Fitting a nanobody to the helices of an OsmC family protein

This site posed a problem of mixed chemistry. Its helices displayed greasy isoleucine and leucine side chains among arginines, lysines and acids, so a binder had to cover the hydrocarbon while giving the nearby charges either partners or water. The target was an OsmC family protein from Bacillota, possibly a single domain of it. All structures and binding outcomes here were computed, and none was measured.

Target sequence: MADNVQKVKAILDSAGIVYSNANEKQLKIEVDGPTPTDLLLMAVAGCSGITLRTLLERDGLTPERLEVFVEGVKSEDRPRRFTQISVKYHIKCEGLSEEALNKYLKITESACPVIQSLSAESHLEYTLDR

Starting nanobody: QVQLQESGGGLVQAGGSLRLSCAASGRTSNIAVMGWYRQAPGKERELVATIAANGEAIYADSVRGRFTIARDNAKNTVYLQMNSLNPEDTAVYYCNALSWSDGGARMYNYWGQGTQVTVSS

Folding the sequences together gives this model.
């Protein structure tokens, strides 16, 4: 399979959706579980979180806490796509300044393929605990 | 999975210029960020510049305006053009790459062996 192609499958029935990747690993979601638009926001949270943590680790910084909260603003018109996605990072990390964190977030946005794959405008914010 | 080879270091007089290159090989398709770090004798390694695949770049304040990072995604190569060099720029310069795992669940840091830059007054 070509190195630049990623494939997934979804099987839908009355009980919900079973997702699988090319390695046949599954995510089973019941009817009242996370929605497809929830999953899109969760992908933003996970991808950008991994990116930010790895950038910090490159510079010898290990966050004691890294939580990622994501909100999507939907358009008024159908199909009510996300027009804006706000990502807030709640961080406690010894030695990390706000100036440095702002630089890391700029690179995080550019380096995250999930964010970069979306047409929604992204806004990255943070709370840095002392 | 990713190997990085720096080149272009050497001895240069103050005010001069050098261009560093770093070629990535191996599993390079998932490299998201490349960059340059430096370490002077007796000092900690520090960021010089970093660049994402779309060209977004960040520079250390000490090199802003003098150094330019550029990336050739087709060749998996990052360049550092260093102008107006001064003796304080003397260091070993290391290439870094951040690469996603094939499944996208993790990222890894890869480092080169380093290339010496010496700026004489």
């Amino acid at each position: 399979m070509a190195d630049n192609v990623q494939k997934v499958k979804a099987i839908l029935d009355s009980a919900g959706i079973v997702y699988s990747n090319a390695n046949e690993k599954q995510l089973k979601i019941e009817v009242d579980g996370p929605t497809p638009t929830d999953l899109l926001l969760m992908a933003v949270a996970g991808c950008s979180g991994i990116t930010l943590r790895t950038l910090l680790e490159r510079d010898g910084l290990t966050p004691e806490r890294l939580e990622v909260f994501v909100e999507g603003v939907k358009s008024e018109d159908r199909p009510r796509r996300f027009t804006q996605i706000s990502v807030k990072y709640h961080i406690k990390c010894e030695g990390l300044s706000e100036e440095a964190l702002n630089k890391y977030l700029k690179i995080t946005e550019s380096a995250c393929p999930v964010i970069q794959s979306l047409s929604a405008e992204s806004h990255l914010e943070y709370t840095l605990d002392r | 999975q990713v190997q990085l080879q720096e080149s272009g270091g050497g001895l240069v007089q103050a005010g001069g210029s050098l261009r560093l290159s770093c070629a990535a090989s191996g599993r390079t398709s998932n490299i998201a960020v490349m960059g340059w770090y430096r370490q002077a004798p007796g000092k900690e390694r520090e960021l010089v510049a970093t660049i994402a695949a779309n060209g977004e770049a960040i520079y250390a304040d000490s090199v802003r305006g003098r150094f330019t990072i550029a990336r050739d995604n087709a060749k998996n190569t990052v360049y550092l053009q260093m102008n107006s060099l001064n003796p304080e720029d003397t260091a070993v310069y290391y290439c870094n790459a951040l690469s996603w795992s094939d499944g996208g669940a993790r990222m890894y840091n890869y480092w080169g062996q380093g290339t010496q830059v010496t700026v004489s007054s």

Residues were numbered sequentially along each chain, without an antibody numbering scheme. In the starting model, the binder's CDR3 lay against target I50, T51, T54 and L55, and its CDR2 against target K103, K106, I107 and S110. Target R58 met both loops and the framework. A script chose each round's mutations and applied them to the parent, the best design so far.

Round 1 made L98F in CDR3, where the leucine had packed against target T54, L55 and R58. When we introduced it, we saw much looser predicted binding. No reliable pose emerged, and the rigid ring was probably too bulky for the space.

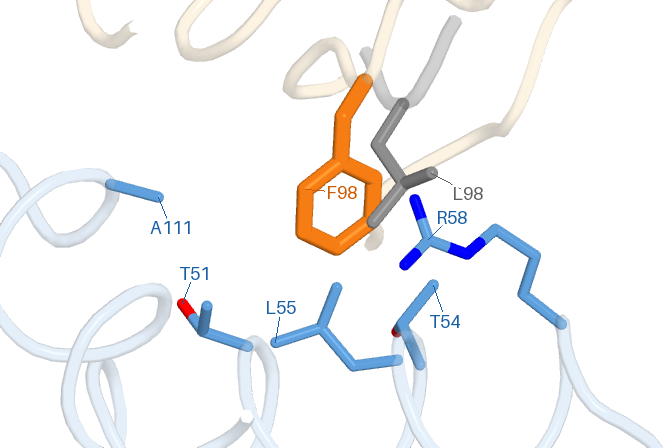
L98F beside target T54, L55 and R58, with the old side chain gray, the new one orange and target residues blue. Here and below, any dashes link polar atoms that lie close in one sampled model; the text counts only contacts that most of the models share.

Round 2 made I58Y in CDR2, replacing an isoleucine that rested on target K103, K106 and I107. Versus the parent, it was predicted to bind worse. The complex was too uncertain to show where the ring went.

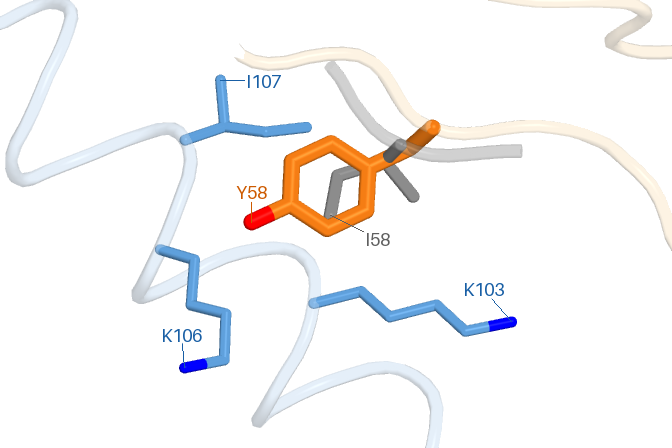
I58Y with target K103, K106 and I107.

Round 3 combined S29H/T50S/N54H/L98H. Binder S29 in CDR1 had hydrogen-bonded to target D3, and binder T50 in CDR2 to target R58 while also touching I107. Binder N54 had grazed target S110 and Q116, and L98 held its starting contacts. The variant was expected to bind far worse and had no dependable pose. Another ring at 98 was a plausible cause, though not an isolated one.

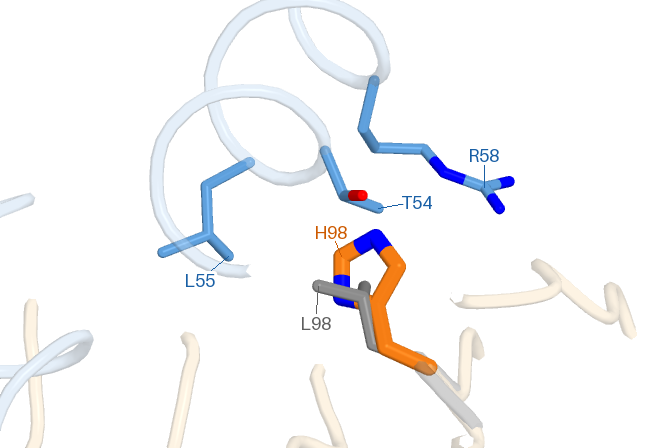
L98H with target T54, L55 and R58.

Round 4 tried V33I/A52L/I58Y/N109D. Binder V33 in CDR1 and I58 had both touched target I107, A52 in CDR2 had touched target S110, and N109 in CDR3 had touched target R58. Once these mutations were in, predicted affinity was about unchanged, so the parent stayed. Binder D109 formed a salt bridge with target R58, Y58 lay on target K106, and the A53 backbone hydrogen-bonded to target S110. Framework Y37 lost target D59, however, and gains and losses may have cancelled.

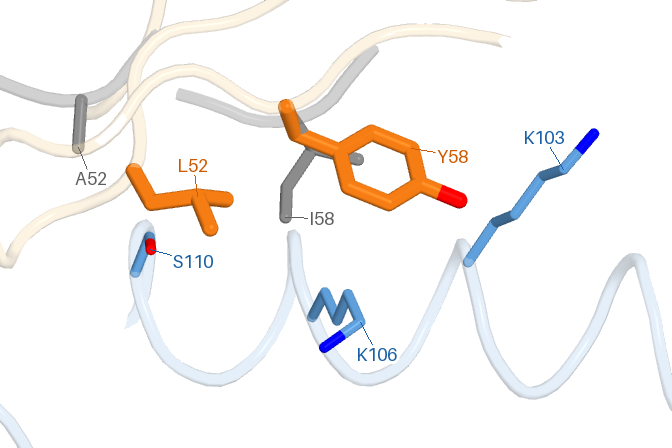
I58Y and A52L with target K103, K106 and S110, the old binder laid onto the new pose.

Round 5 made L98W, again replacing the leucine against target T54, L55 and R58. With it introduced, modelled binding was far looser and the pose unresolved. Like phenylalanine, tryptophan appeared too large here.

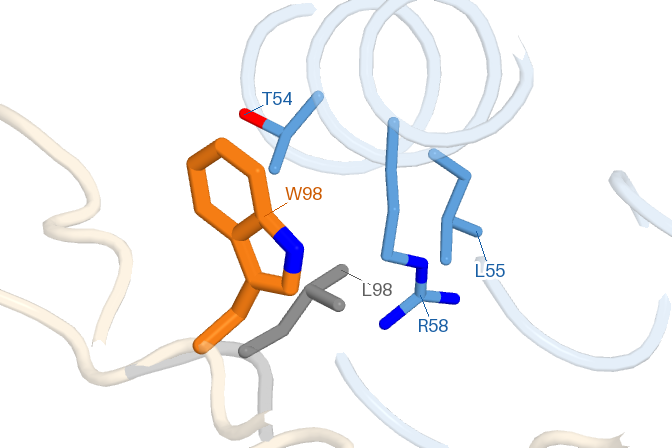
L98W with target T54, L55 and R58.

Round 6 tested S29N/V33I/A52L/Y59R. Binder S29, V33 and A52 had contacted target D3, I107 and S110, respectively, and Y59 in CDR2 had skimmed target K103. Versus the parent, it was predicted to bind about equally well and was not kept. Binder I33 reached target A111, and L52 covered target I107 and S110. This packing may have been offset by the loss of the D3 hydrogen bond and of the salt bridge between binder D61 and target K103.

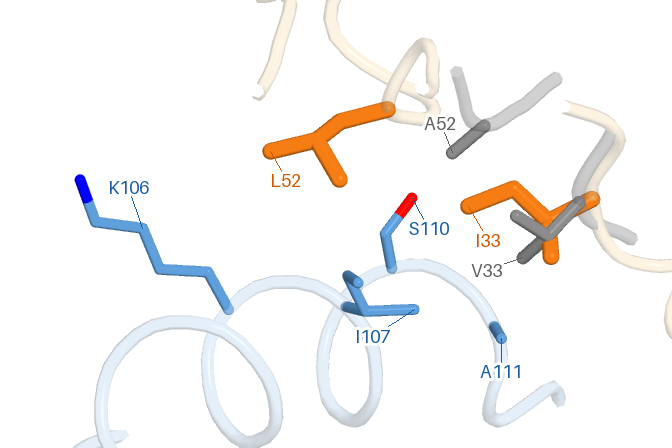
A52L and V33I with target K106, I107, S110 and A111, the old binder laid onto the new pose.

Round 7 brought S29T/Y59M/N96R/G104S. Binder S29 and CDR3's N96 had hydrogen-bonded to target D3 and R58, respectively, while Y59 and G104 only brushed target K103 and I50. The variant was predicted to bind the target worse. No pose was trustworthy, but an arginine facing target R58 could have caused repulsion.

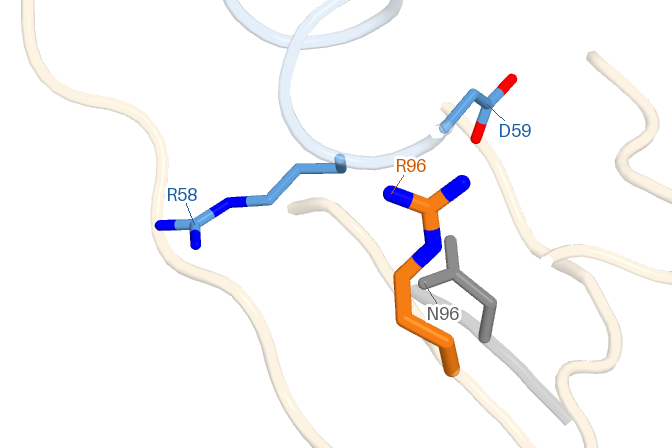
N96R with target R58 and D59.

Round 8 made T50H/N54W/Y59V/W100R. Binder T50 had bonded to target R58, N54 and Y59 had been peripheral, and W100 in CDR3 had packed on target C47, I50 and P113. With these in the sequence, computed affinity was far lower and the pose unsettled. A charge in place of a broad ring likely suited that nonpolar patch poorly, although the other mutations could have contributed.

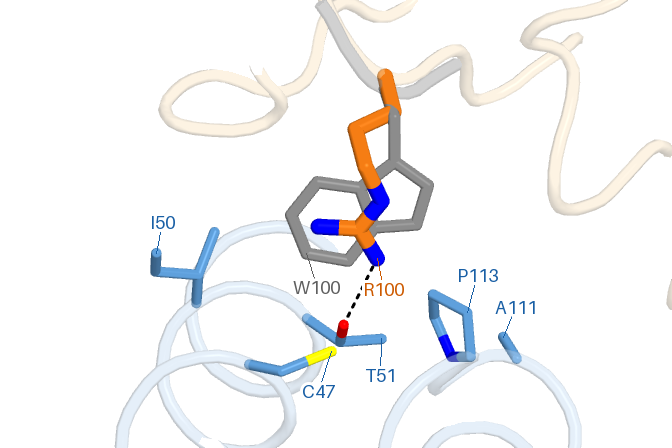
W100R with target C47, I50 and P113.

Round 9 combined V33Y/L98V/A105W/N109R. Binder V33 had touched target I107, L98 and N109 had both touched target R58, and A105 in CDR3 had grazed target I50. Introducing them gave much looser predicted binding, with no credible pose. Added bulk, a shortened side chain at 98 and a positive charge near target R58 were all possible causes.

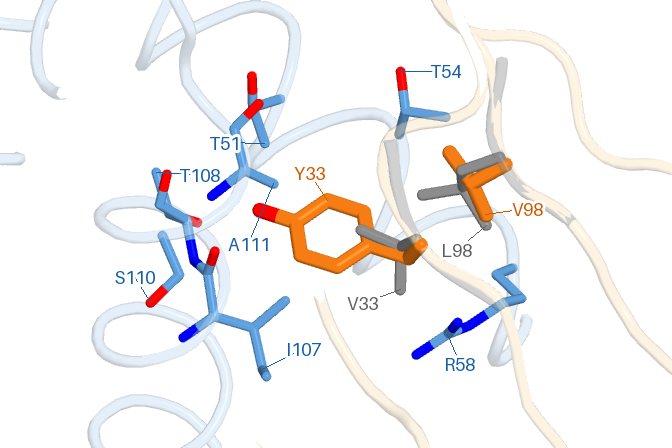
V33Y and L98V with target T54, R58, I107 and A111, the variant laid onto the earlier pose.

Round 10 tried S29N/A52E/I58T/N96G. Binder S29 and N96 had hydrogen-bonded to target D3 and R58, while A52 and I58 lay along the target helix bearing I107 and S110. Versus the parent, it was predicted to bind far worse and could not be placed reliably. Making the CDR2 face more polar while removing a partner of target R58 may have been costly.

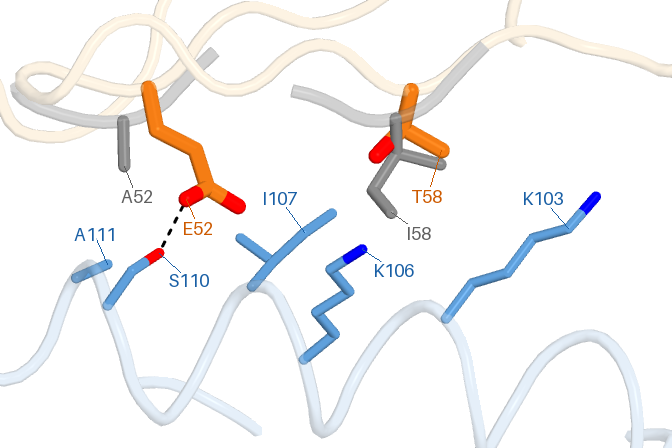
A52E and I58T with target K106, I107 and S110.

Round 11 made N109S alone, at an asparagine that had leaned on target R58. The variant was expected to bind about equally well, and the parent was retained. The serine scarcely reached the arginine, suggesting that this contact contributed little.

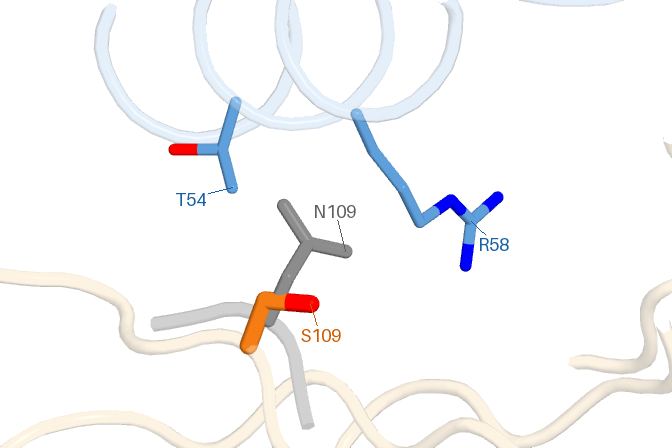
N109S with target T54 and R58.

Round 12 tested E56D/I58D/N96L/A105L. Binder E56 in CDR2 had rested on target S110, I58 on target K103, K106 and I107, and A105 lightly on target I50, while N96 bonded to target R58. Once these were in, predicted affinity was far lower, without a dependable pose. Aspartate would cover target I107 poorly, and leucine at 96 could not accept a side-chain hydrogen bond, so either might have hurt.

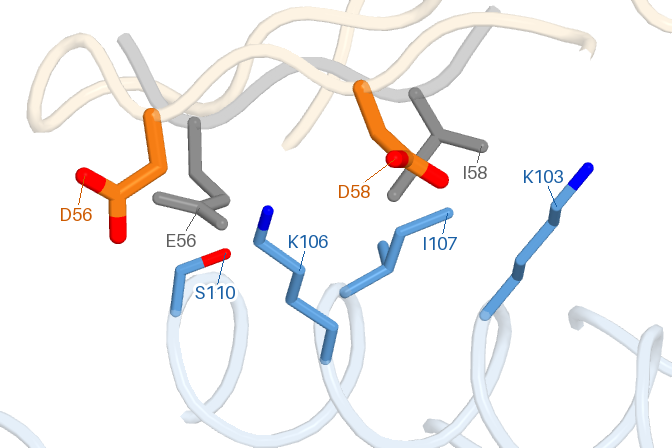
I58D and E56D with target K103, K106, I107 and S110.

Round 13 made S29A/V33I/A52L/G104P. Binder S29 had bonded to target D3, V33 and A52 had packed on target I107 and S110, and G104 had grazed target I50. When we introduced them, predicted binding tightened, and this became the parent. Binder I33 and A32 met target A111, L52 packed on target S110, and the A53 backbone bonded to that serine. Binder A29 still touched target D3, while Y37 lost target D59. V33I/A52L had appeared in two neutral rounds, so it did not explain the gain by itself. P104 made no steady contact but may have stiffened CDR3.

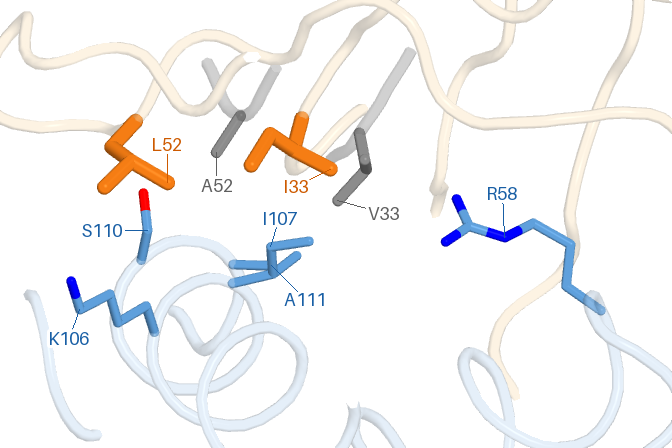
V33I and A52L with target I107, S110 and A111.

Round 14 made N96T/L98N/R106K/N109Q, all in CDR3. Binder N96 had bonded to target R58 and N109 had packed on it, L98 had covered target T54 and L55, and R106 had brushed target I50. Versus the new parent, it was predicted to bind worse. Binder N98 bonded to target R58 but gave up the packing, T96 hardly reached the arginine, and framework W111 lost it. The new hydrogen bond apparently did not repay those losses.

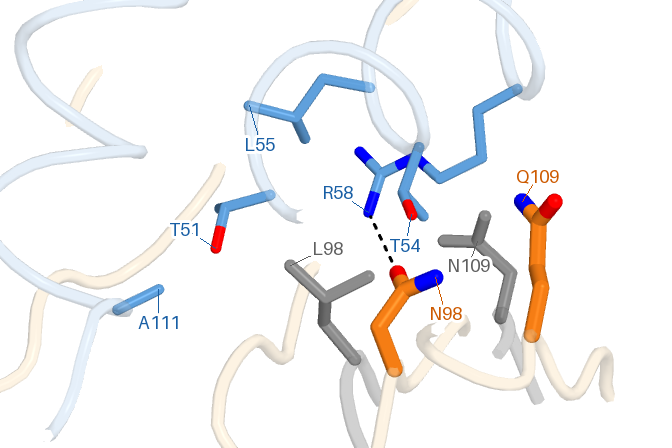
L98N and N109Q with target T54, L55 and R58.

Round 15 tried A29S/A32Q/L98I/D102S. Binder A29 and A32 in CDR1 had packed on target D3 and A111, and L98 on target T54 and L55, while D102 in CDR3 had no steady partner. The variant was predicted to bind the target better and was carried forward. Binder I98 touched target T54, L55 and R58, I33 reached target L55, and Y37 and T50 gained hydrogen bonds to target D59 and R58, respectively. Q32 made only glancing contacts, and the A53 backbone bond was lost. Isoleucine may have fitted more snugly, and D102S removed an acid that had initially sat near target D3, but neither was tested alone.

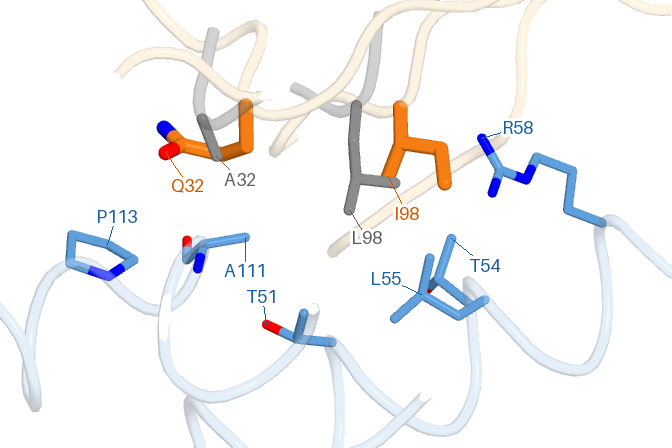
L98I and A32Q with target T54, L55, R58, A111 and P113.

Round 16 revisited I58Y, at an isoleucine that now packed only on target I107. Once it was in, predicted affinity was higher, and the variant became the parent. The tyrosine packed on the same residue, so the contacts did not explain the gain. Given round 2, its value seemed to depend on the surrounding mutations.

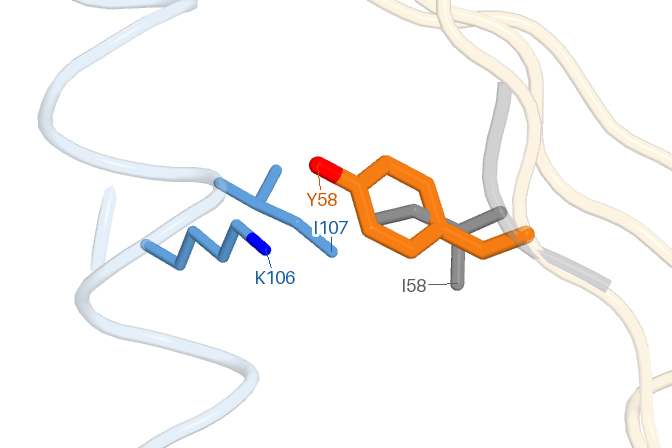
I58Y with target K106 and I107.

Round 17 made Q32K/I98L/S102D/P104G. Binder Q32 had skimmed target A111 and P113, I98 had packed on target T54, L55 and R58, and S102 and P104 had no steady contacts. Introducing them gave far looser modelled binding and no reliable pose. Three mutations restored starting residues, suggesting that the CDR3 changes mattered together, though the new lysine could also have been responsible.

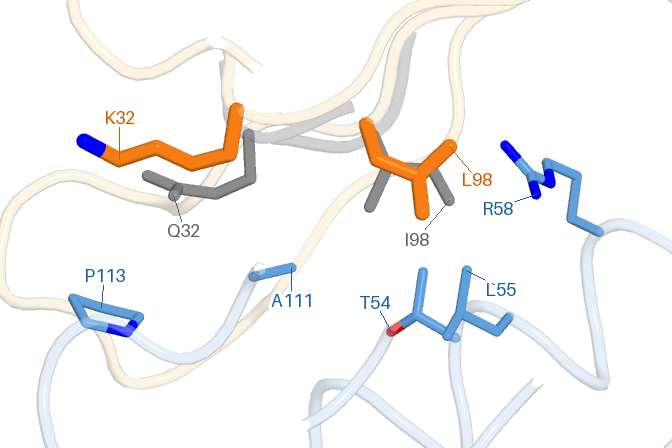
I98L and Q32K with target T54, L55, R58, A111 and P113.

Round 18 combined T50K/L52N/R106P/Y108F. Binder T50 had bonded to target R58, and R106 had packed on target I50. Binder L52 had lightly touched target I107 and S110, and Y108 in CDR3 had grazed target T54. Versus the parent, it was predicted to bind far worse, with an uncertain pose. Lysine may have repelled target R58, or proline may have distorted CDR3.

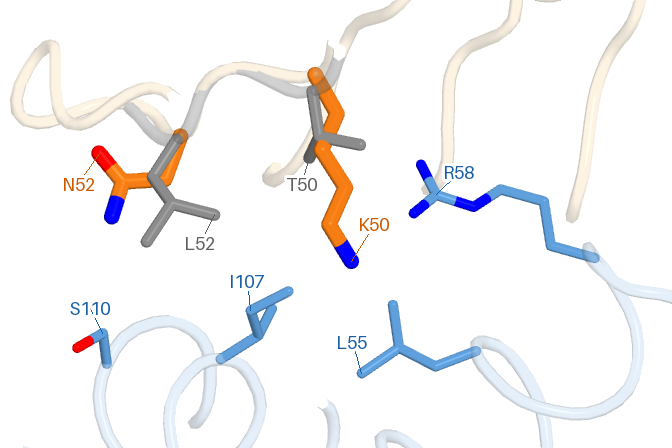
T50K and L52N with target L55, R58, I107 and S110, the variant laid onto the earlier pose.

The best design overall came from round 16 and carried A32Q/V33I/A52L/I58Y/L98I/D102S/G104P. It was predicted to bind far better than the starting nanobody, although its modelled interface was only moderately certain.

Final nanobody: QVQLQESGGGLVQAGGSLRLSCAASGRTSNIQIMGWYRQAPGKERELVATILANGEAYYADSVRGRFTIARDNAKNTVYLQMNSLNPEDTAVYYCNAISWSSGPARMYNYWGQGTQVTVSS

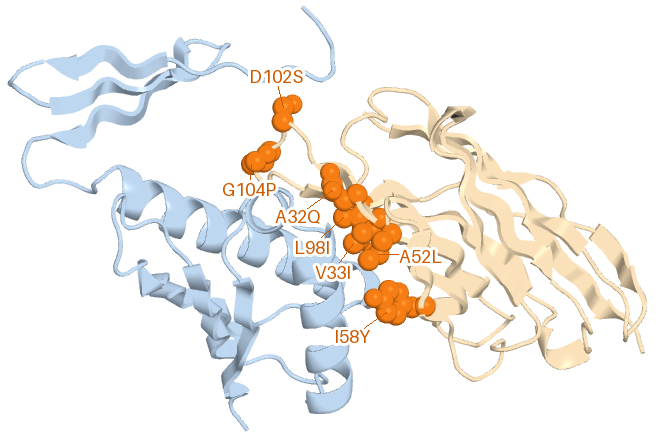
The final complex, with the target pale blue, the binder pale orange and side chains that differ from the start as orange spheres.

The predictions favored nonpolar cover for the target's helices. Binder W100 lay on target C47, I50 and P113, M107 on target I50, T51 and T54, and I33 on target L55 and A111. Position 98 suited a medium-sized aliphatic side chain against target T54, L55 and R58. Tyrosine at binder 58 covered target I107, but helped only in the later background. Around target R58, the predictions favored neutral hydrogen-bonding partners at binder Y37, T50 and N96, with W111 packed alongside, while position 109 tolerated serine and, in combination, aspartate.

The clearest thing to avoid was a large aromatic ring at binder 98. Grouped mutations also argued, less firmly, against positive charges facing target R58, a charge in place of W100, and small polar residues at binder 58.